# Reading a nanobody interface, substitution by substitution

The target is a heavy-metal-associated domain-containing protein from Streptomyces, and the binder is a nanobody. Every structure and outcome here reflects a computational prediction, with nothing measured at the bench.

Target sequence: MALFSRKRNTETGPVVVLQVEGMHCSSCGLSIDDELEEVPGIRSAHTDVRSGRSTIRLEEEATVDTDALVAAVRRAGEYTAQPVG

Starting nanobody: EVQLVESGGGLVQAGESLRLSCAASGSSDPYYKAGWYRQPPGKQREGVAAIYSDGEIKYAESVKGRFAISKANAKNTVYLQMNSLRPEDTAVYYCKVRVDTYTYWGQGTQVTVSS

Here is the predicted structure of the unmutated complex.
């Protein structure tokens, strides 16, 4: 089975972007991504420490409360987040 | 369903290297993220390295410059090359793969680094 053999269109679905404050190292995104991905309805989270933004891809028909995403970022550490609108 | 089997762990001396492998089996869509996590004795599991579907790689600060994550797509396998090992790298190492909304974990492989 070719799980890793080709890049797939894993970028499908609605996107929510958060601005994250408090990131002081390049590795901060690991824990943030993991916590965001624990929220139901999330396909993937990708946090860029340089821009301070987390890009969160949802299931096509998911309804995800933005407050739940902000709370997930807070669970990852001493970070704060707000939607980018 | 995806199944993950880690291998390559063992007992080594400080300064030596190990290469971990994570073989994935089972039918599934392409991954969003694959990574390595570790649980040191008496501590919580922590992220070590991740490779994302867009090709970005992230490392924990403590392993930067010493560890390298890679994949062999044709073998459905993710690797962790661990160089310049230190006693504090001692942990059970787990492979994790994220596919759609599902997360799959391997059973873990023990790495022990003696001084």
């Amino acid at each position: 089975m070719a799980l890793f053999s080709r890049k797939r269109n894993t970028e499908t679905g609605p996107v929510v972007v958060l601005q994250v404050e408090g990131m002081h190292c390049s590795s901060c995104g690991l824990s943030i991504d993991d916590e965001l991905e624990e929220v139901p309805g999330i396909r993937s989270a990708h946090t860029d420490v340089r821009s301070g933004r987390s890009t969160i891809r949802l299931e096509e028909e998911a309804t995800v409360d933005t407050d739940a995403l902000v709370a997930a970022v807070r669970r990852a550490g001493e970070y704060t987040a707000q939607p980018v609108g | 369903e995806v199944q993950l089997v880690e291998s390559g762990g063992g007992l080594v001396q400080a300064g030596e290297s190990l290469r971990l492998s994570c073989a994935a089996s089972g039918s599934s869509d392409p991954y969003y993220k694959a990574g390595w996590y570790r649980q040191p004795p008496g501590k919580q599991r922590e992220g070590v390295a991740a490779i994302y579907s867009d090709g970005e790689i992230k490392y924990a600060e403590s392993v930067k410059g010493r560890f390298a994550i890679s994949k062999a797509n044709a073998k459905n396998t993710v690797y962790l090359q661990m160089n310049s090992l230190r006693p504090e790298d001692t942990a059970v190492y787990y492979c994790k793969v994220r596919v759609d909304t599902y997360t799959y974990w391997g059973q873990g492989t023990q790495v022990t680094v003696s001084s």

Residues are numbered sequentially along each chain, without an antibody numbering scheme.

In the starting model, binder K33, K58 and K96 form salt bridges with an acidic target helix bearing D33, D34 and E37. CDR2 lies against target H46, CDR3 reaches target R43, and several framework and CDR1 residues meet the target's N-terminal segment. Each candidate is built from and compared with the reference, the best design so far.

## 1. D54Y and K58D

This CDR2 pair is predicted to be deleterious. Binder K58 pairs with target D33, rests on L30 and hydrogen-bonds to the T47 backbone. Aspartate trades all this for a hydrogen bond to target H46, plausibly a poor exchange beside an acidic helix. Position 54 only grazes the target with either side chain.

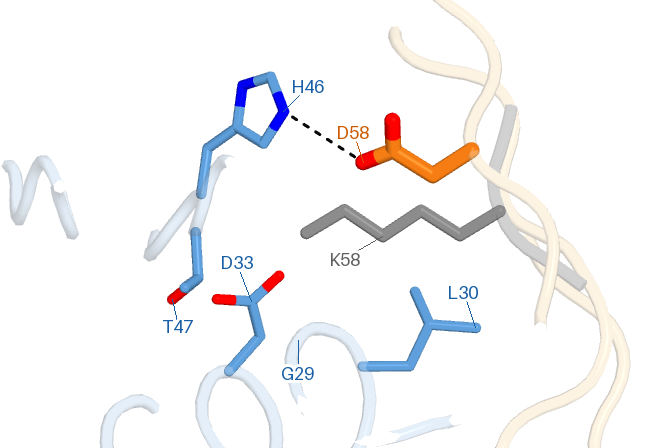
K58D near target L30, D33, H46 and T47, with the old side chain gray, the new one orange and target residues blue. Only one of the repeated predictions is pictured each time, with dashes for its possible hydrogen bonds; a bond that most other predictions lack is treated as absent in the text.

## 2. Y32K, D54E and D100K

The prediction is strongly deleterious, and no reliable binding pose emerges. In the reference, binder Y32 lies against target T10 and S44, D54 makes little contact, and D100 pairs with target R43. Lysine at 100 could repel that arginine, but the three effects cannot be separated.

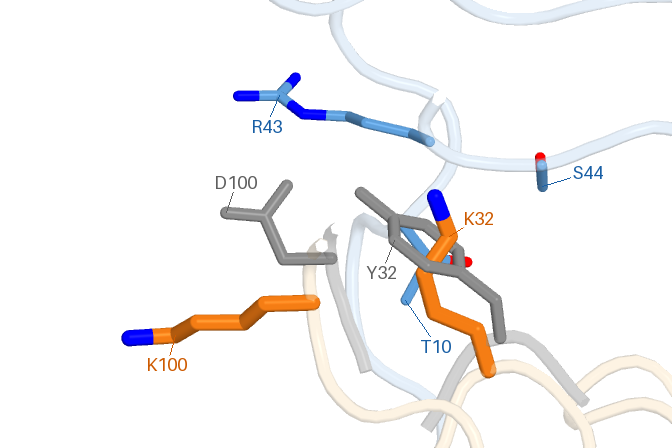
Y32K and D100K, overlaid on the reference pose, near target T10, R43 and S44.

## 3. D29N and K58R

These substitutions are predicted to be neutral. Arginine preserves lysine's contacts with target L30, D33 and T47 and adds packing on H46, as suits another long, positive side chain. In CDR1, position 29 loses only a faint contact with target L3.

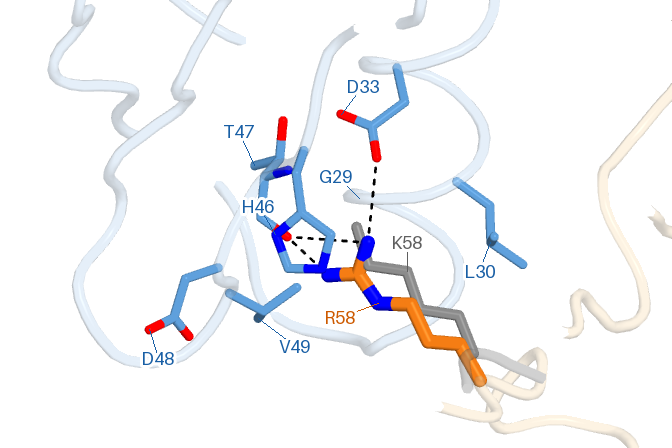
K58R among target L30, D33, H46 and T47.

## 4. P30D, E56N and K58Q

Together these are predicted to be deleterious. Binder D30 gains a salt bridge to target R6, but N56 loses the hydrogen bond to target H46. Q58 keeps the bond to the target's T47 backbone while giving up L30 and D33. The losses apparently outweigh the new ion pair.

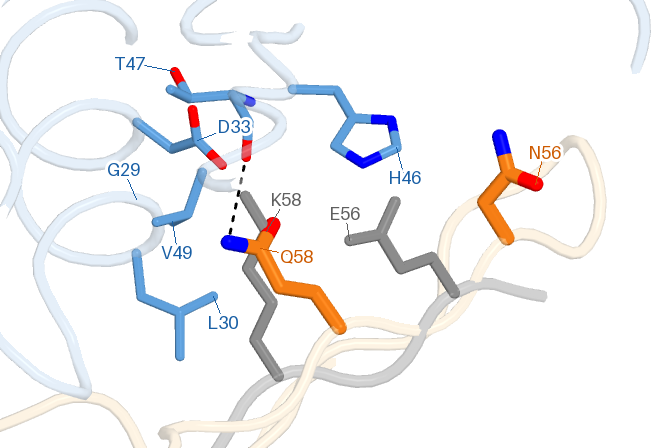
K58Q and E56N near target L30, D33, H46 and T47.

## 5. Y52L and S53N

Changing these CDR2 neighbors is predicted to be deleterious. Leucine still lies against target H46 but has no hydroxyl to hydrogen-bond with D33. Binder N53 picks up packing on target R8, while binder K33 loses its salt bridge to target D34. The lost polar contacts may be the cost.

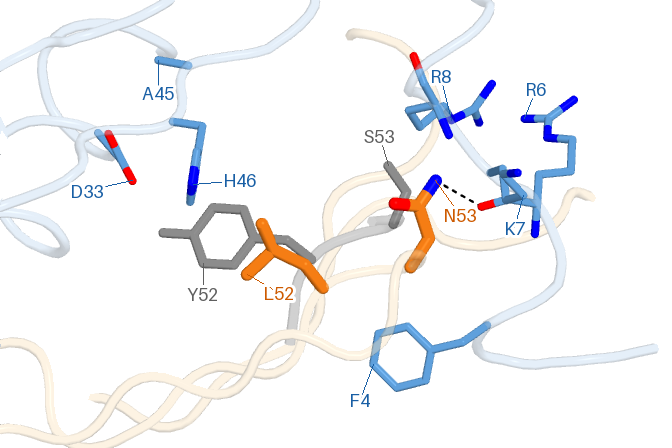
S53N and Y52L with target R8, D33 and H46.

## 6. S27G, S53K and V97I

A deleterious effect is predicted. None of the new side chains holds a steady contact. Binder S27 and S53 make little contact to begin with, but V97 rests on target F4. That packing disappears along with F4's contacts to framework A24 and N73, suggesting a looser hold on the target's N-terminus.

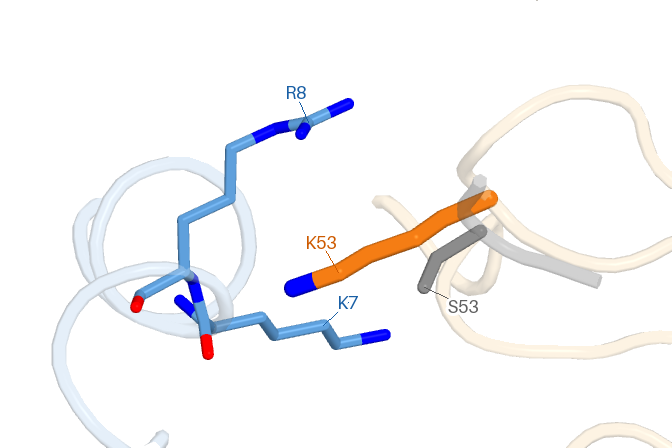
S53K near target K7 and R8, with the old binder overlaid on the new pose.

## 7. R98Q and D100L

This CDR3 pair is predicted to be strongly deleterious, leaving no dependable pose. Binder R98 hydrogen-bonds to the backbone of target E37, I42 and R43, a network that the shorter, neutral glutamine is unlikely to reproduce. Leucine at 100 also removes the charge that pairs with target R43.

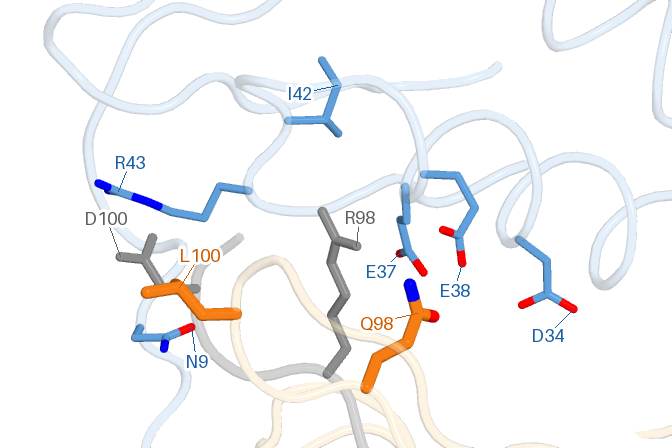
R98Q and D100L near target E37, I42 and R43.

## 8. S53I and K58N

This candidate is predicted to be beneficial and becomes the reference. N58 gives up the salt bridge to target D33, keeps L30 and the T47 backbone bond, and adds packing on H46. I53 only brushes target F4 and T10.

The pose shifts, and binder K33 switches from target D34 to D33 while gaining contacts with S44 and the A45 backbone. The benefit may come from this reseating, which cannot be assigned to either substitution alone.

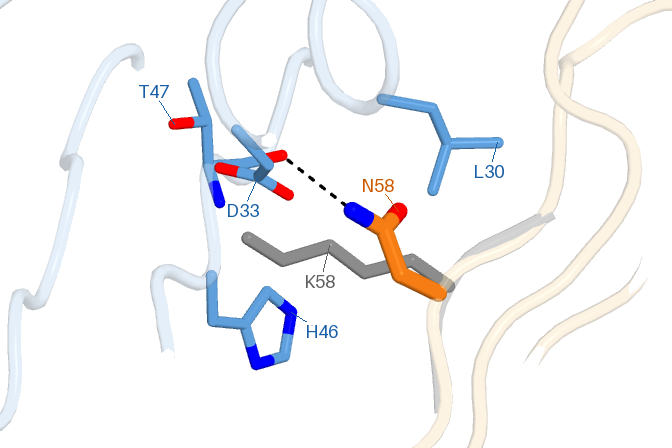
K58N near target L30, D33, H46 and T47, with the old binder overlaid on the new pose.

## 9. R98D and T101S

The pair is predicted to be strongly deleterious, with no trustworthy pose. Aspartate cannot donate arginine's hydrogen bonds to the target backbone, and it would bring negative charge near target E37. Serine removes a methyl group from binder T101, which sits against target G41, I42, R43 and E59.

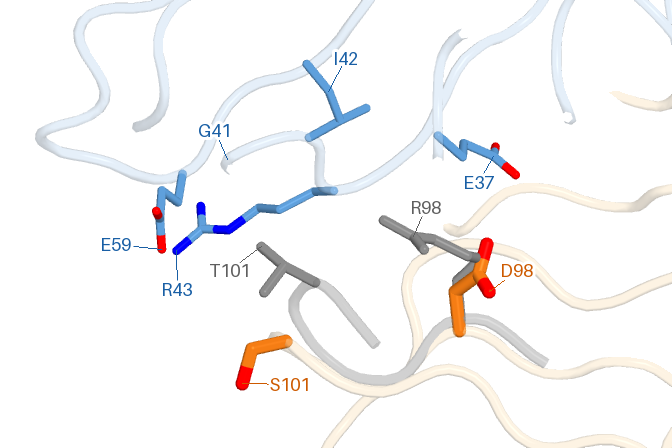
T101S and R98D, overlaid on the reference pose, near target E37, G41, I42, R43 and E59.

## 10. Y31L and A50I

Here the prediction is strongly deleterious, and the pose becomes uncertain. Binder Y31 rests on target L3, while A50 just reaches target L30. Losing the ring or crowding the small alanine site could matter, but these sparse contacts do not explain so large an effect.

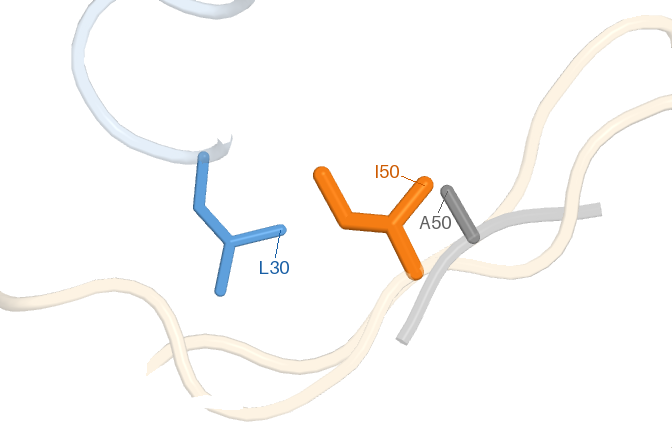
A50I beside target L30.

## 11. D29L, Y31I and N58K

These three are predicted to be strongly deleterious. Position 29 stays out of contact, and I31 loses tyrosine's packing on target L3. K58 regains the salt bridge to target D33 but lacks asparagine's contacts with L30, H46 and T47. As the pose shifts, binder K33 loses target D33 and Y32 loses target R43.

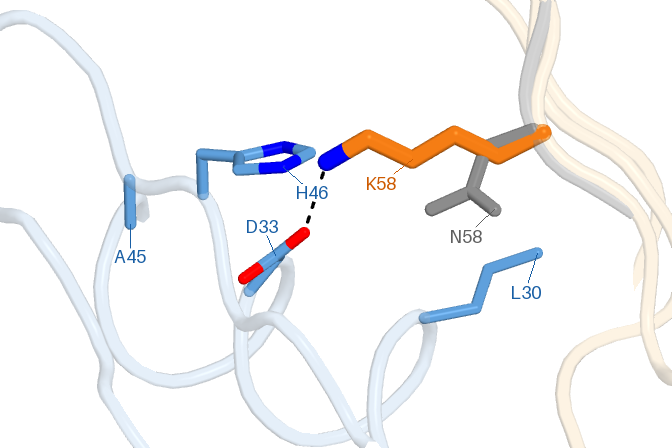
N58K near target L30, D33 and H46, with the old binder overlaid on the new pose.

## 12. K33R and E56K

This combination is predicted to be deleterious. Binder R33 forms salt bridges with target D34 and E37 but lacks lysine's contacts with S44 and the A45 backbone. K56 now packs on target H46, while N58 loses it in the shifted pose. Positive charge alone seems insufficient at position 33.

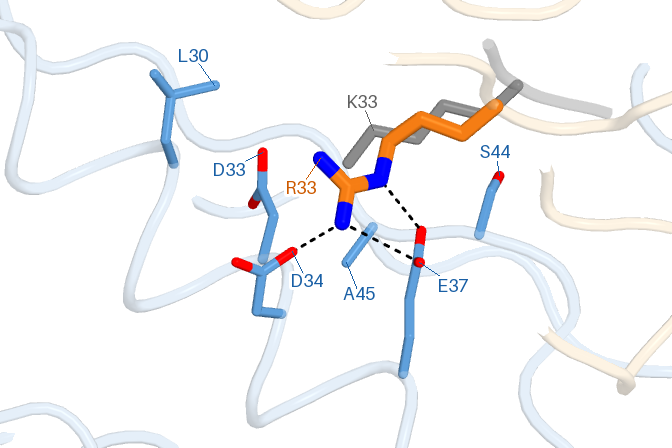
K33R among target D33, D34, E37, S44 and A45.

## 13. A50L, Y52W and D100E

Enlarging these three side chains is predicted to be strongly deleterious, and no convincing pose results. Binder Y52 fits along target S44, A45 and H46, and A50 sits near L30, so added bulk may crowd this face. Glutamate keeps the charge facing target R43 but changes its reach.

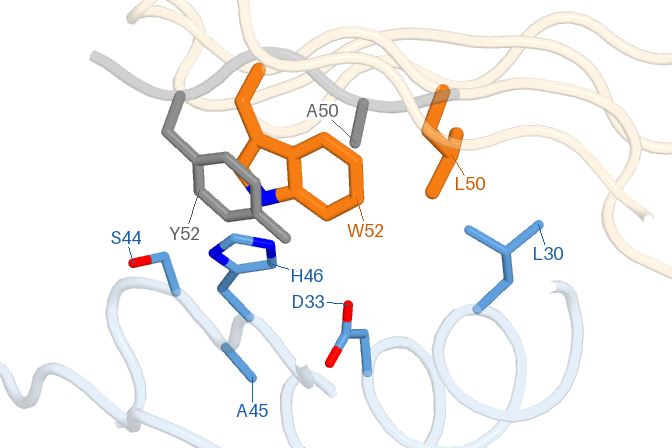
Y52W and A50L near target L30, D33, S44, A45 and H46.

## 14. I53S and R98Y

A strongly deleterious effect is predicted, without a reliable pose. Serine at 53 is compatible with a pose in the starting design, so suspicion falls on position 98. Tyrosine's single hydroxyl is a poor substitute for arginine's several hydrogen-bond donors facing the target backbone.

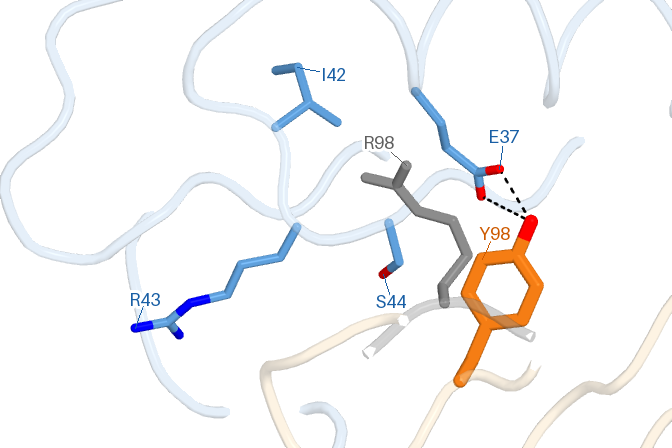
R98Y near target E37, I42 and R43.

## 15. Y32F and I57V

These substitutions are predicted to be beneficial, and both enter the reference. Binder F32 gives up the hydrogen bond to target R43 but keeps its packing there and extends it to T12 and R57. Broader ring contact may help, though V57, which like isoleucine only grazes target H46, could contribute.

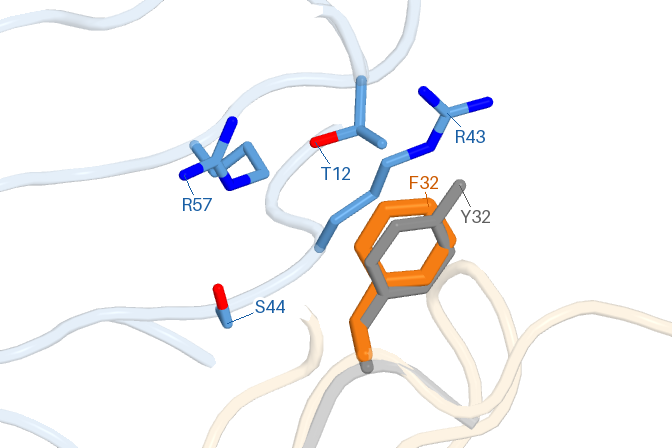
Y32F among target T12, R43 and R57.

## 16. F32Y, Y52D and D100L

This set is predicted to be beneficial and is carried forward. The pose shifts, and the restored Y32 lies against target R43 and E59, hydrogen-bonding to E59. D52 exchanges tyrosine's broad contacts for packing and a hydrogen bond at target S44. Binder N58 gains a hydrogen bond to target D33 as K33 loses its salt bridge there.

L100 makes no steady contact, and binder D54 takes over the pairing with target R43. Tolerance of D100L here points to R98Q as the likelier problem in candidate 7, although the backgrounds differ.

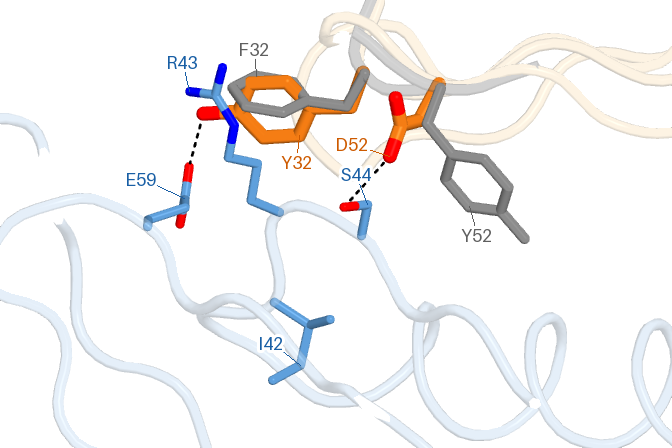
F32Y and Y52D near target R43, S44 and E59, with the old binder overlaid on the new pose.

## What the target wants

Candidate 16 is the best design overall, with a confidently modelled interface and a large predicted improvement over the start. It carries Y52D, S53I, I57V, K58N and D100L.

Final nanobody: EVQLVESGGGLVQAGESLRLSCAASGSSDPYYKAGWYRQPPGKQREGVAAIDIDGEVNYAESVKGRFAISKANAKNTVYLQMNSLRPEDTAVYYCKVRVLTYTYWGQGTQVTVSS

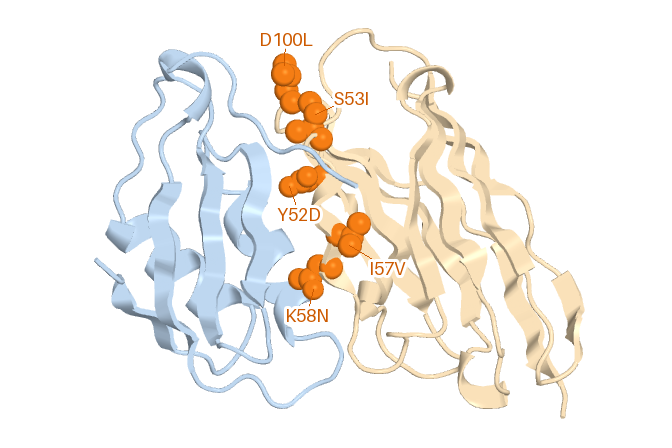
The final complex, with the target pale blue, the binder pale orange and side chains that differ from the start as orange spheres.

The predictions favor arginine at binder position 98, bonding to the backbone of target E37, I42 and R43. They favor lysines at 33 and 96, facing target E37 and D34, with framework Y37 also bonding to D34. Asparagine suits position 58, combining packing on target L30 and H46 with hydrogen bonds to D33 and T47.

Around the target strand bearing R43 and S44, the favored arrangement has an aromatic ring at binder 32, a small polar partner for S44 at 52, and an acidic partner for R43, here at 54. Framework residues 47 and 60 to 62 hold the target's S26–S27 loop.

The predictions argue against replacing binder R98, enlarging A50, removing the Y31 ring or adding a salt bridge at the expense of packing and backbone hydrogen bonds. Because substitutions always come in groups, each of these preferences remains an inference.